# Minibinder variants against peptidyl-tRNA hydrolase

Target, a eukaryotic peptidyl-tRNA hydrolase: MADAGNPNEEMKLVLVVNEELGMTAGKIAAQCSHATLAVYQSLGPNHRAVLRRWESEGQKKIALKCRSATELRQLAAAAKAARLPHFIVEDAGRTQVAAGSCTVIAIGPAPESAVNAVTGALRLL

Starting binder: SEDEEIEMENLFFMIAGIFYLLNVKRDLKAAKRLLRMLKKRAKDDNEEMQEYIKMIEEIIAAR

Modelled complex:
């Protein structure tokens, strides 16, 4: 968990969007922005080296998609087990889908290989 | 305790490995072997580990 790993490896943050909800582009942008800010605010001293590299390298972000809230929750569980920073966004009070309140998960910033071990099979949004 | 923390870290490492094998490597046999090891080590009253095991079994069943 602790180190940046390979010095030639890029740091990245992945945003996974629940396509089941049919969100408009504007809503996706807002939800992804919220997820990014929330995970950024959650980072502590032990993430400092990775954060500095990610920021100095341009804050690389990749948007991916998944098919359901169930899949988002599974991604959160996988990220937690891998000890990756992550944050799941819920659409408080705006959704008409009771079971599908989870909209986006942010995972990272972290070494690309570590993030790929969780999200590497997902397709681009 | 320190021993309990180390054991929990080992269990999480196994869980991360299982997710990787299932979702990225698509190696169902290896994932099932590692799940069997996890189930032997995780105590029945460890609710968090039992929740992970249930989720992993659901993923495998859906394959």
């Amino acid at each position: 968990m602790a180190d940046a790993g390979n010095p030639n490896e890029e740091m990245k943050l992945v945003l996974v969007v629940n396509e089941e909800l049919g969100m408009t582009a504007g809503k996706i942008a807002a939800q992804c922005s919220h997820a990014t800010l929330a995970v950024y605010q959650s980072l502590g001293p032990n993430h400092r080296a990775v954060l500095r590299r990610w920021e100095s390298e341009g804050q690389k972000k990749i948007a991916l998609k998944c098919r359901s809230a169930t899949e988002l929750r599974q991604l959160a569980a996988a990220a937690k087990a891998a000890r990756l920073p992550h944050f799941i966004v819920e659409d408080a009070g705006r959704t008409q889908v009771a079971a599908g309140s989870c909209t986006v998960i942010a995972i990272g910033p972290a070494p690309e290989s570590a993030v790929n071990a969780v999200t590497g099979a997902l397709r681009l949004l | 305790s320190e021993d309990e923390e180390i054991e929990m870290e080992n269990l999480f490492f196994m869980i991360a490995g299982i997710f990787y094998l299932l979702n990225v490597k698509r190696d169902l046999k290896a994932a099932k072997r590692l799940l069997r090891m996890l189930k032997k080590r995780a105590k029945d009253d460890n609710e968090e580990m039992q929740e992970y095991i249930k989720m992993i079994e659901e993923i495998i069943a859906a394959r």

All structures and binding outcomes here come from prediction, and none has been measured.

## Step 1: F12M

The F12M mutation is predicted to boost affinity for the target over the starting design. On binder helix 1, F12 rests against target A81, whereas M12 reaches both A81 and K80. A flexible methionine may follow this helical surface better than a rigid ring does. Binder Y52 loses its hydrogen bond to the backbone of target A77, but the variant still comes out ahead and becomes the reference, the best design so far and the base for further mutations.

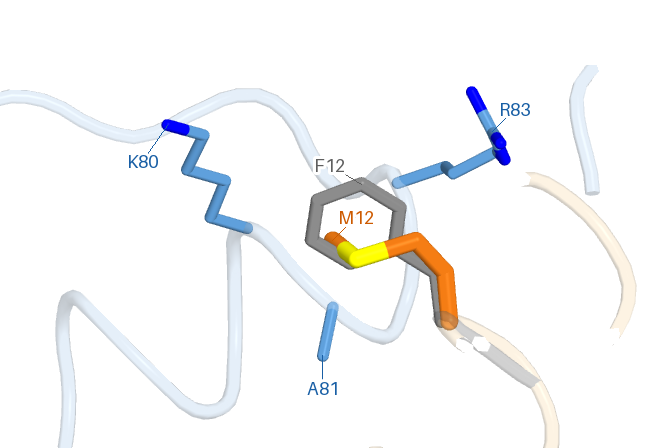
F12M beside target K80, A81 and R83, with the old side chain in gray, the new one in orange and target residues in blue. Here and below, any dashes link polar atoms that lie close in one sampled model; a bond that most other predictions lack is treated as absent in the text.

## Step 2: F19L/V24T

Predicted binding after F19L/V24T is sharply reduced. In the reference, binder F19 covers target A77 and A78, while V24, further along helix 1, grazes the target around A117 and G120. The variant cannot be placed reliably on the target. Leucine may cover the alanines less fully, and threonine adds a hydroxyl near a largely nonpolar patch, but the two effects cannot be separated. Neither mutation is kept.

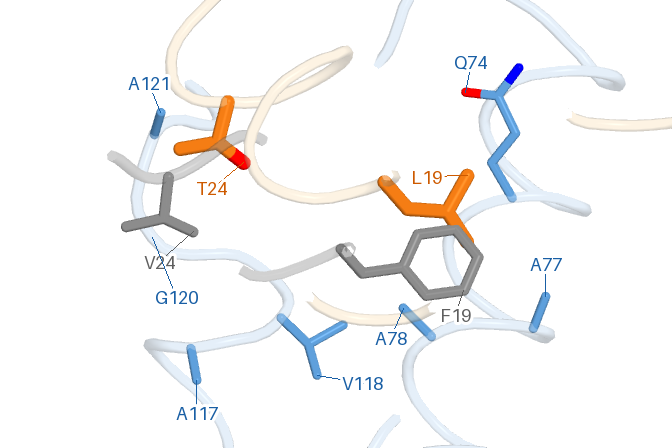
F19L/V24T with target Q74, A77, A78, A117, V118, G120 and A121.

## Step 3: N10R/F13R

With N10R/F13R, the binder is expected to hold the target more firmly. Neither helix 1 position makes a lasting target contact before or after, so the contacts do not explain the gain. Added positive charge or the removal of a hydrophobic ring could contribute. Both arginines join M12 in the reference.

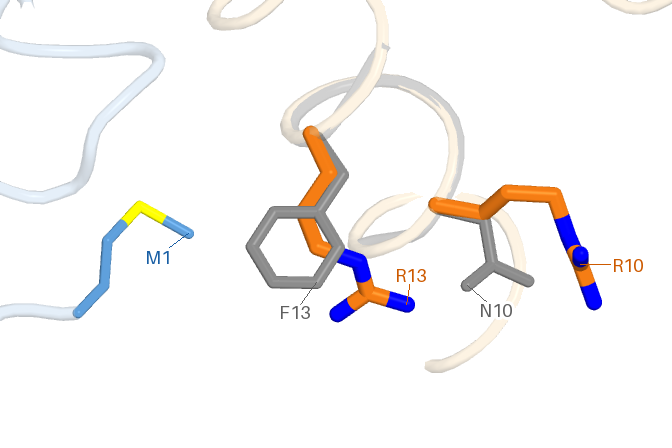
N10R/F13R with target M1.

## Step 4: D44P

Computed binding after D44P is about the same. The residue sits in a binder loop and does not engage the target as either aspartate or proline. The loop apparently tolerates a stiffer backbone and the loss of a charge. The reference keeps D44.

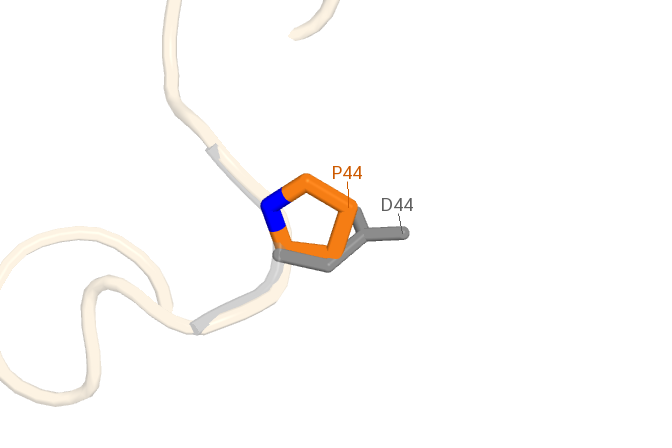
D44P, with no target residue near enough to be drawn.

## Step 5: M12F/Y20M

The M12F/Y20M variant is predicted to associate far less readily than the reference. Binder position 12 gives up target K80 and retains A81, while M20 meets target A117 as Y20 does. Binder N23 gains hydrogen bonds to the backbone of target A117 and V118, and binder V24 settles against target N116. However, binder A16 loses target A81, and binder F19 loses target A77. The new hydrogen bonds seem a poor exchange for that packing, and both mutations are dropped.

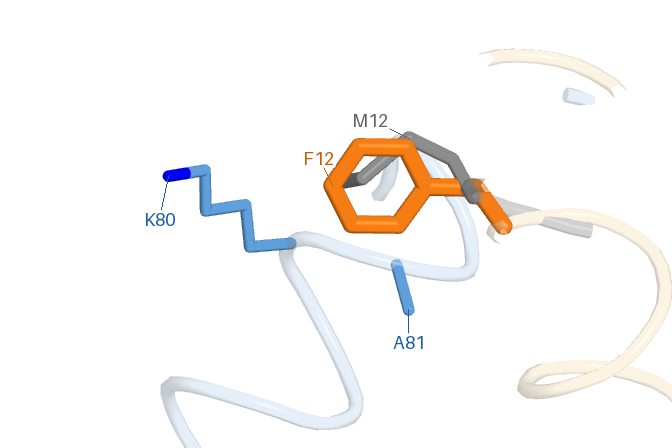
M12F with target K80 and A81.

## Step 6: R26Y

When R26Y is introduced, the modelled complex is about as tight as before. R26, in a binder loop, only brushes target A121, and the tyrosine lies properly against it. This extra contact appears to add little, so R26 stays.

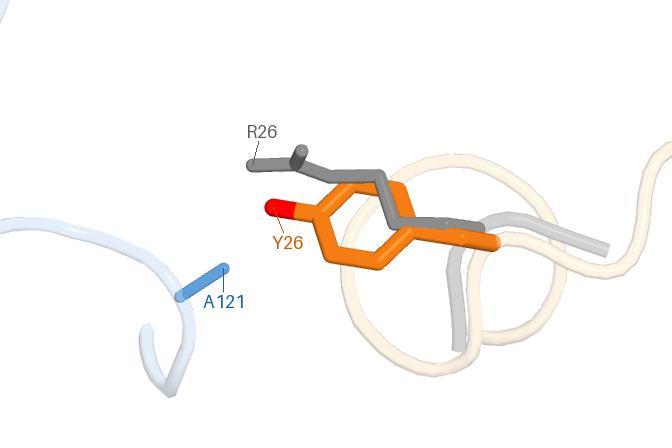
R26Y with target A121.

## Step 7: A16M/Y52Q

The A16M/Y52Q mutations severely compromise predicted affinity. In the reference, binder A16 fits against target A81 and A82, and Y52 on binder helix 3 lies over target A77. No dependable binding arrangement emerges for the variant. Methionine may be too large where the helices approach closely, and glutamine gives up a broad aromatic face. Either could account for the loss, and neither is carried forward.

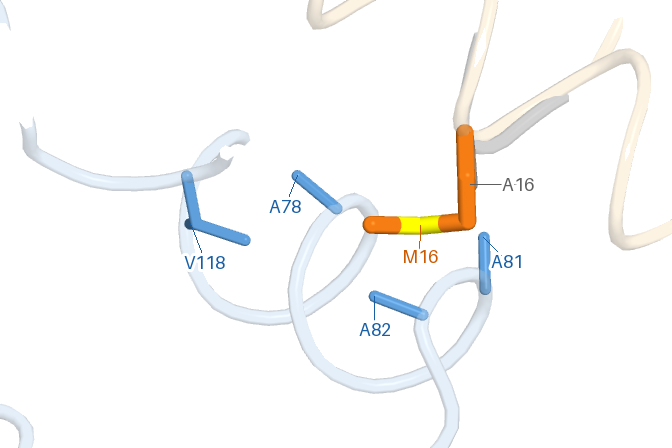
A16M laid onto the earlier design's pose, with target A78, A81, A82 and V118.

## Step 8: F19S/I59T

Binding to the target after F19S/I59T is computed to be greatly reduced. Binder F19 ordinarily covers target A77 and A78, and I59 on binder helix 3 leans on target Q74. The variant's position on the target is uncertain. Both replacements are smaller and more polar, which probably leaves less nonpolar surface to bury. The reference is unchanged.

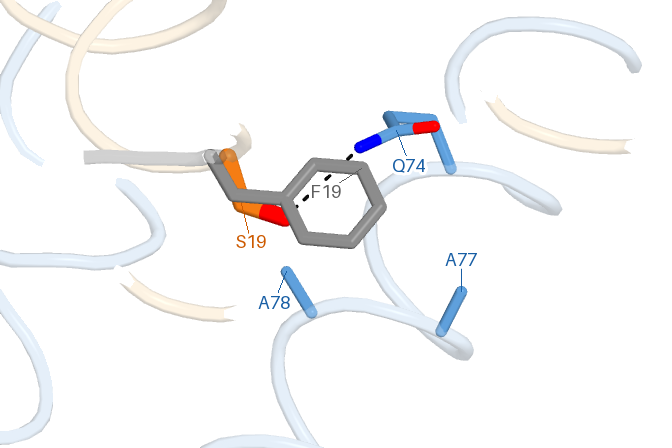
F19S with target Q74, A77 and A78.

## Step 9: I15V/F19Y

With I15V/F19Y, the binder is predicted to hold the target much less firmly. Valine shortens the binder side chain that meets target A81, and tyrosine adds a hydroxyl to the ring over target A77 and A78. Burying that hydroxyl without a partner could be costly, but there is no trustworthy model of the complex to show it, and neither mutation is tested alone. Both are set aside.

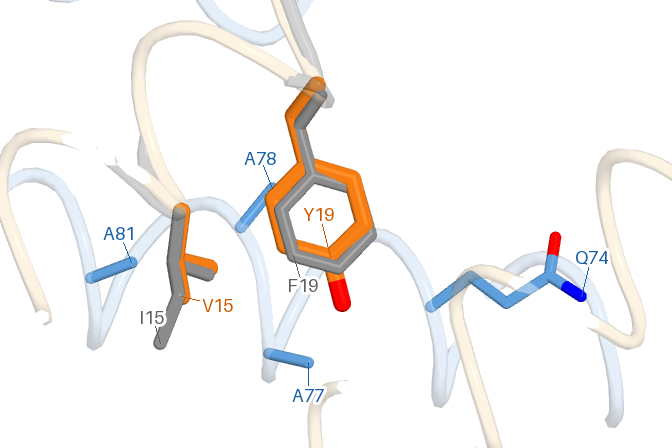
I15V/F19Y laid onto the earlier design's pose, with target Q74, A77, A78 and A81.

## Step 10: E48R

Predicted binding after E48R is far weaker. E48 on binder helix 3 forms a salt bridge with target K80, and the arginine variant finds no well-defined placement. Reversing the charge probably turns an attraction into a repulsion, so E48 is retained.

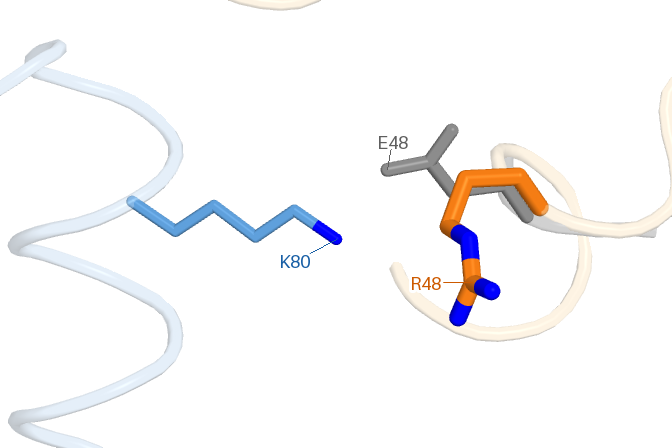
E48R laid onto the earlier design's pose, with target K80.

## Step 11: F19M

The F19M variant is expected to associate much less readily than the reference. Binder M19 keeps target A78 but loses A77, while binder M12 and A16 lose target K80 and A81, respectively. As in step 5, binder N23 gains hydrogen bonds to the backbone of target A117 and V118, and binder V24 meets target N116. Because one mutation causes all of this, the F19 ring likely helps seat the whole of helix 1. It stays in the reference.

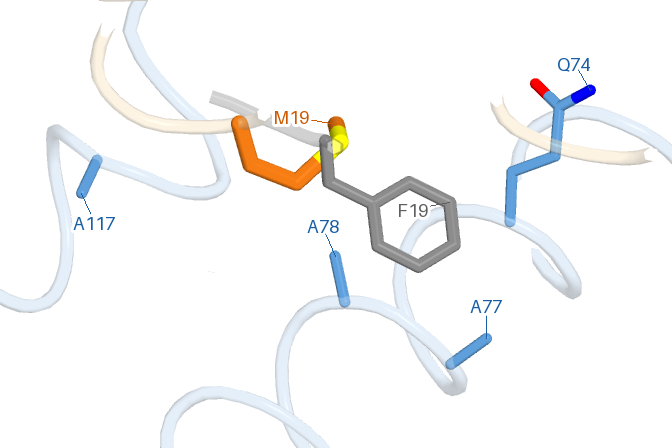
F19M with target Q74, A77, A78 and A117.

## Step 12: Y20W/V24M

When Y20W/V24M is introduced, the modelled complex is weaker. Binder W20 keeps the tyrosine's contact with target A117, and M24 presses on target A117, G120 and A121, which valine only skims. The added contact does not explain a loss, though one or both larger side chains may fit awkwardly. The pair is not kept.

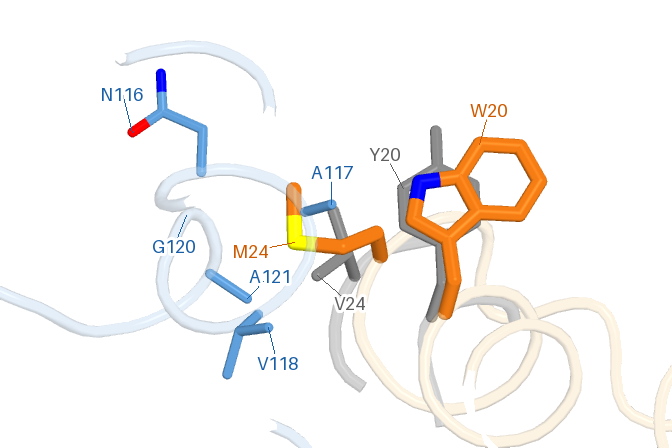
Y20W/V24M with target N116, A117, V118, G120 and A121.

## Step 13: Y20I/Y52F

The Y20I/Y52F mutations are predicted to cut affinity steeply. The two binder tyrosines lie against target A117 and A77, respectively, and the variant's contacts cannot be assigned with confidence. Isoleucine replaces a flat ring with a shorter, branched chain, while phenylalanine removes only a hydroxyl. Which matters more is unresolved, and both tyrosines remain.

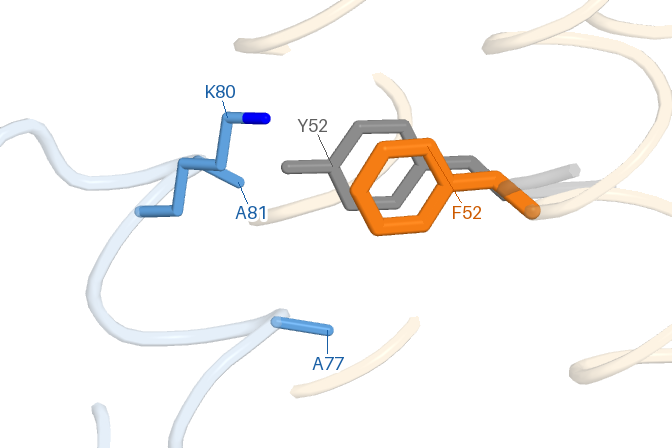
Y52F with target A77, K80 and A81.

## Step 14: I59H

Modelled binding after I59H is heavily reduced. Binder I59 sits against target Q74, whereas histidine makes no consistent contact with the target. An aliphatic side chain probably suits the methylene groups of that glutamine better than a polar ring does. The reference keeps I59.

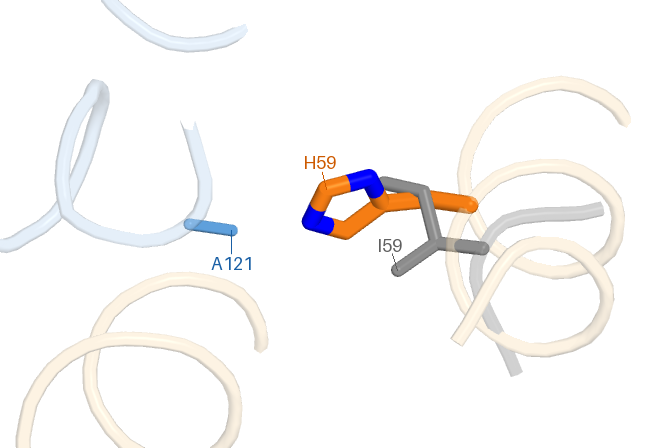
I59H with target A121, the old binder laid onto the new pose.

## Step 15: R26N/Y52I

With R26N/Y52I, the binder is computed to hold the target far less firmly. In the reference, binder R26 hardly reaches target A121, while Y52 covers target A77. The variant yields no reliable complex. Since position 26 tolerates tyrosine in step 6, loss of the Y52 ring is the likelier cause, although it is not isolated here. Neither mutation is adopted.

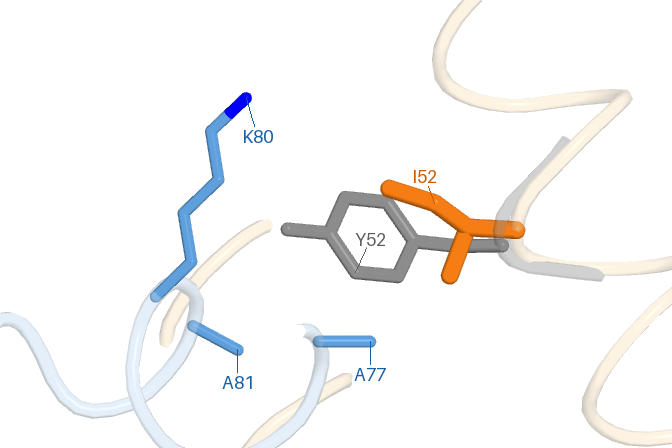
Y52I laid onto the earlier design's pose, with target A77, K80 and A81.

## Step 16: I15A/V24I

Predicted binding after I15A/V24I is stronger. Binder A15 largely withdraws from target A81, and I24 turns valine's glancing contacts into packing against target A117, G120 and A121. Binder Y52 now reaches target A81 and regains its hydrogen bond to the A77 backbone. Binder R13 also comes near target R83, a potentially unfavorable pairing of like charges.

The smaller residue at 15 may make room for Y52 while isoleucine fills a gap at 24, but the gain belongs to the pair. Both mutations enter the reference.

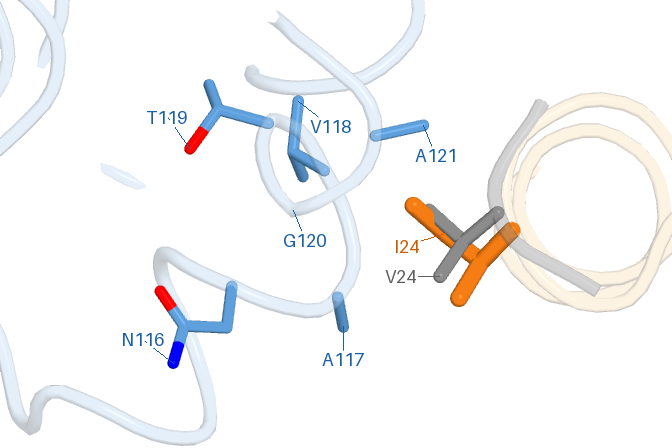
V24I with target N116, A117, V118, T119, G120 and A121.

## Step 17: A15R

The A15R mutation is expected to compromise affinity severely. Binder A15 only lightly touches target A81, and with arginine there the binder has no clear position on the target. A long, charged side chain may crowd binder Y52 or be repelled by target K80. The reference keeps A15.

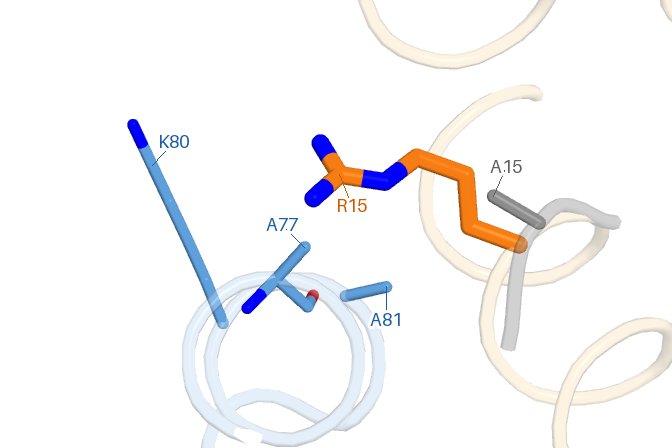
A15R laid onto the earlier design's pose, with target A77, K80 and A81.

## Step 18: M12F/A16V

Binding to the target after M12F/A16V is predicted to fall sharply. In the reference, binder M12 spans target K80 and A81, and binder A16 nestles against target A81 and A82. The variant's arrangement is too uncertain to read. Phenylalanine is already the poorer option at 12 in step 1, and a branched valine at 16 may additionally hold the helices apart. Both mutations are dropped.

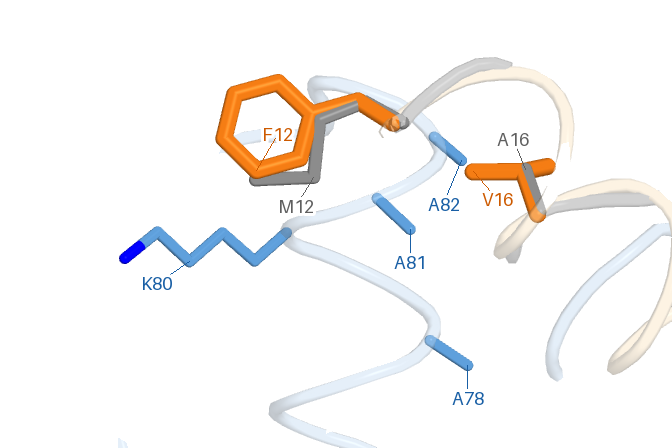
M12F/A16V laid onto the earlier design's pose, with target A78, K80, A81 and A82.

## Step 19: E48D

With E48D, the binder is modelled as holding the target much less firmly. Aspartate preserves the charge that binder E48 offers to target K80, yet no convincing complex results. It is one methylene shorter, which suggests that the salt bridge depends on reach as well as charge. E48 stays.

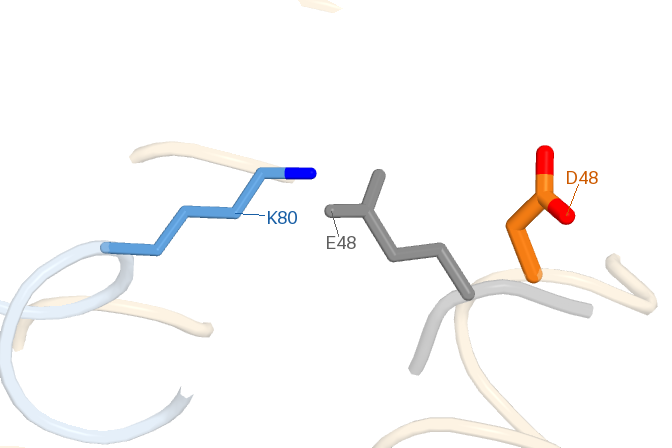
E48D laid onto the earlier design's pose, with target K80.

## Final design: N10R/M12/F13R/I15A/V24I

The best design overall is the reference from step 16, which carries N10R/F12M/F13R/I15A/V24I and is predicted to bind far more strongly than the start.

Final binder: SEDEEIEMERLMRMAAGIFYLLNIKRDLKAAKRLLRMLKKRAKDDNEEMQEYIKMIEEIIAAR

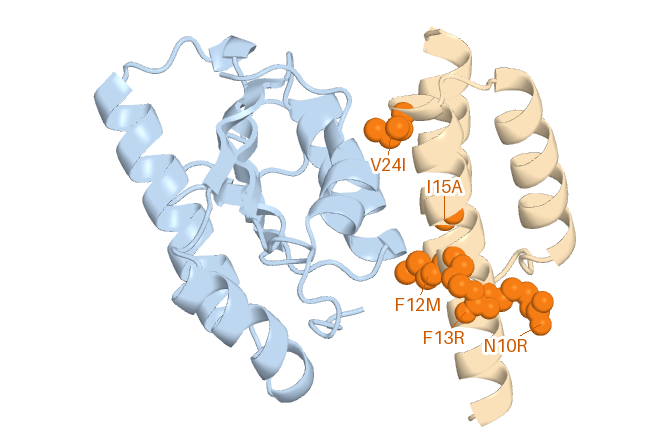
The whole final complex, with the target in pale blue, the binder in pale orange and the side chains that differ from the start as orange spheres.

## What the predictions favor

The predictions favor close nonpolar packing over two alanine-rich stretches of the target, Q74 to A82 and A117 to A121. Alanines offer little relief, so the binder seems to need broad side chains in some places and very small ones in others. On binder helix 1, that means phenylalanine at 19 over target A77 and A78, methionine at 12 along target K80 and A81, and alanine at 16 against target A81 and A82. Binder Y20 and I24 cover the second stretch, with I24 favored together with A15.

On binder helix 3, Y52 lies over target A77 and A81 and hydrogen-bonds to the A77 backbone, while M55 and I59 supply nonpolar contact with target Q74. Binder E48 pairs with target K80, and binder E9 with target R83. E9 and M55 are never varied, and the preferences at 16, 20, 24 and 52 rest on paired mutations.

The clearest things to avoid in the binder are methionine in place of the F19 ring, a shorter or positive residue at 48, histidine at 59 and arginine at 15. Variants that enlarge A16 or replace Y20 or Y52 are also predicted to bind less well. Extra contacts around target N116 to A121 are not favored when they come at the expense of packing on target A77 and A81.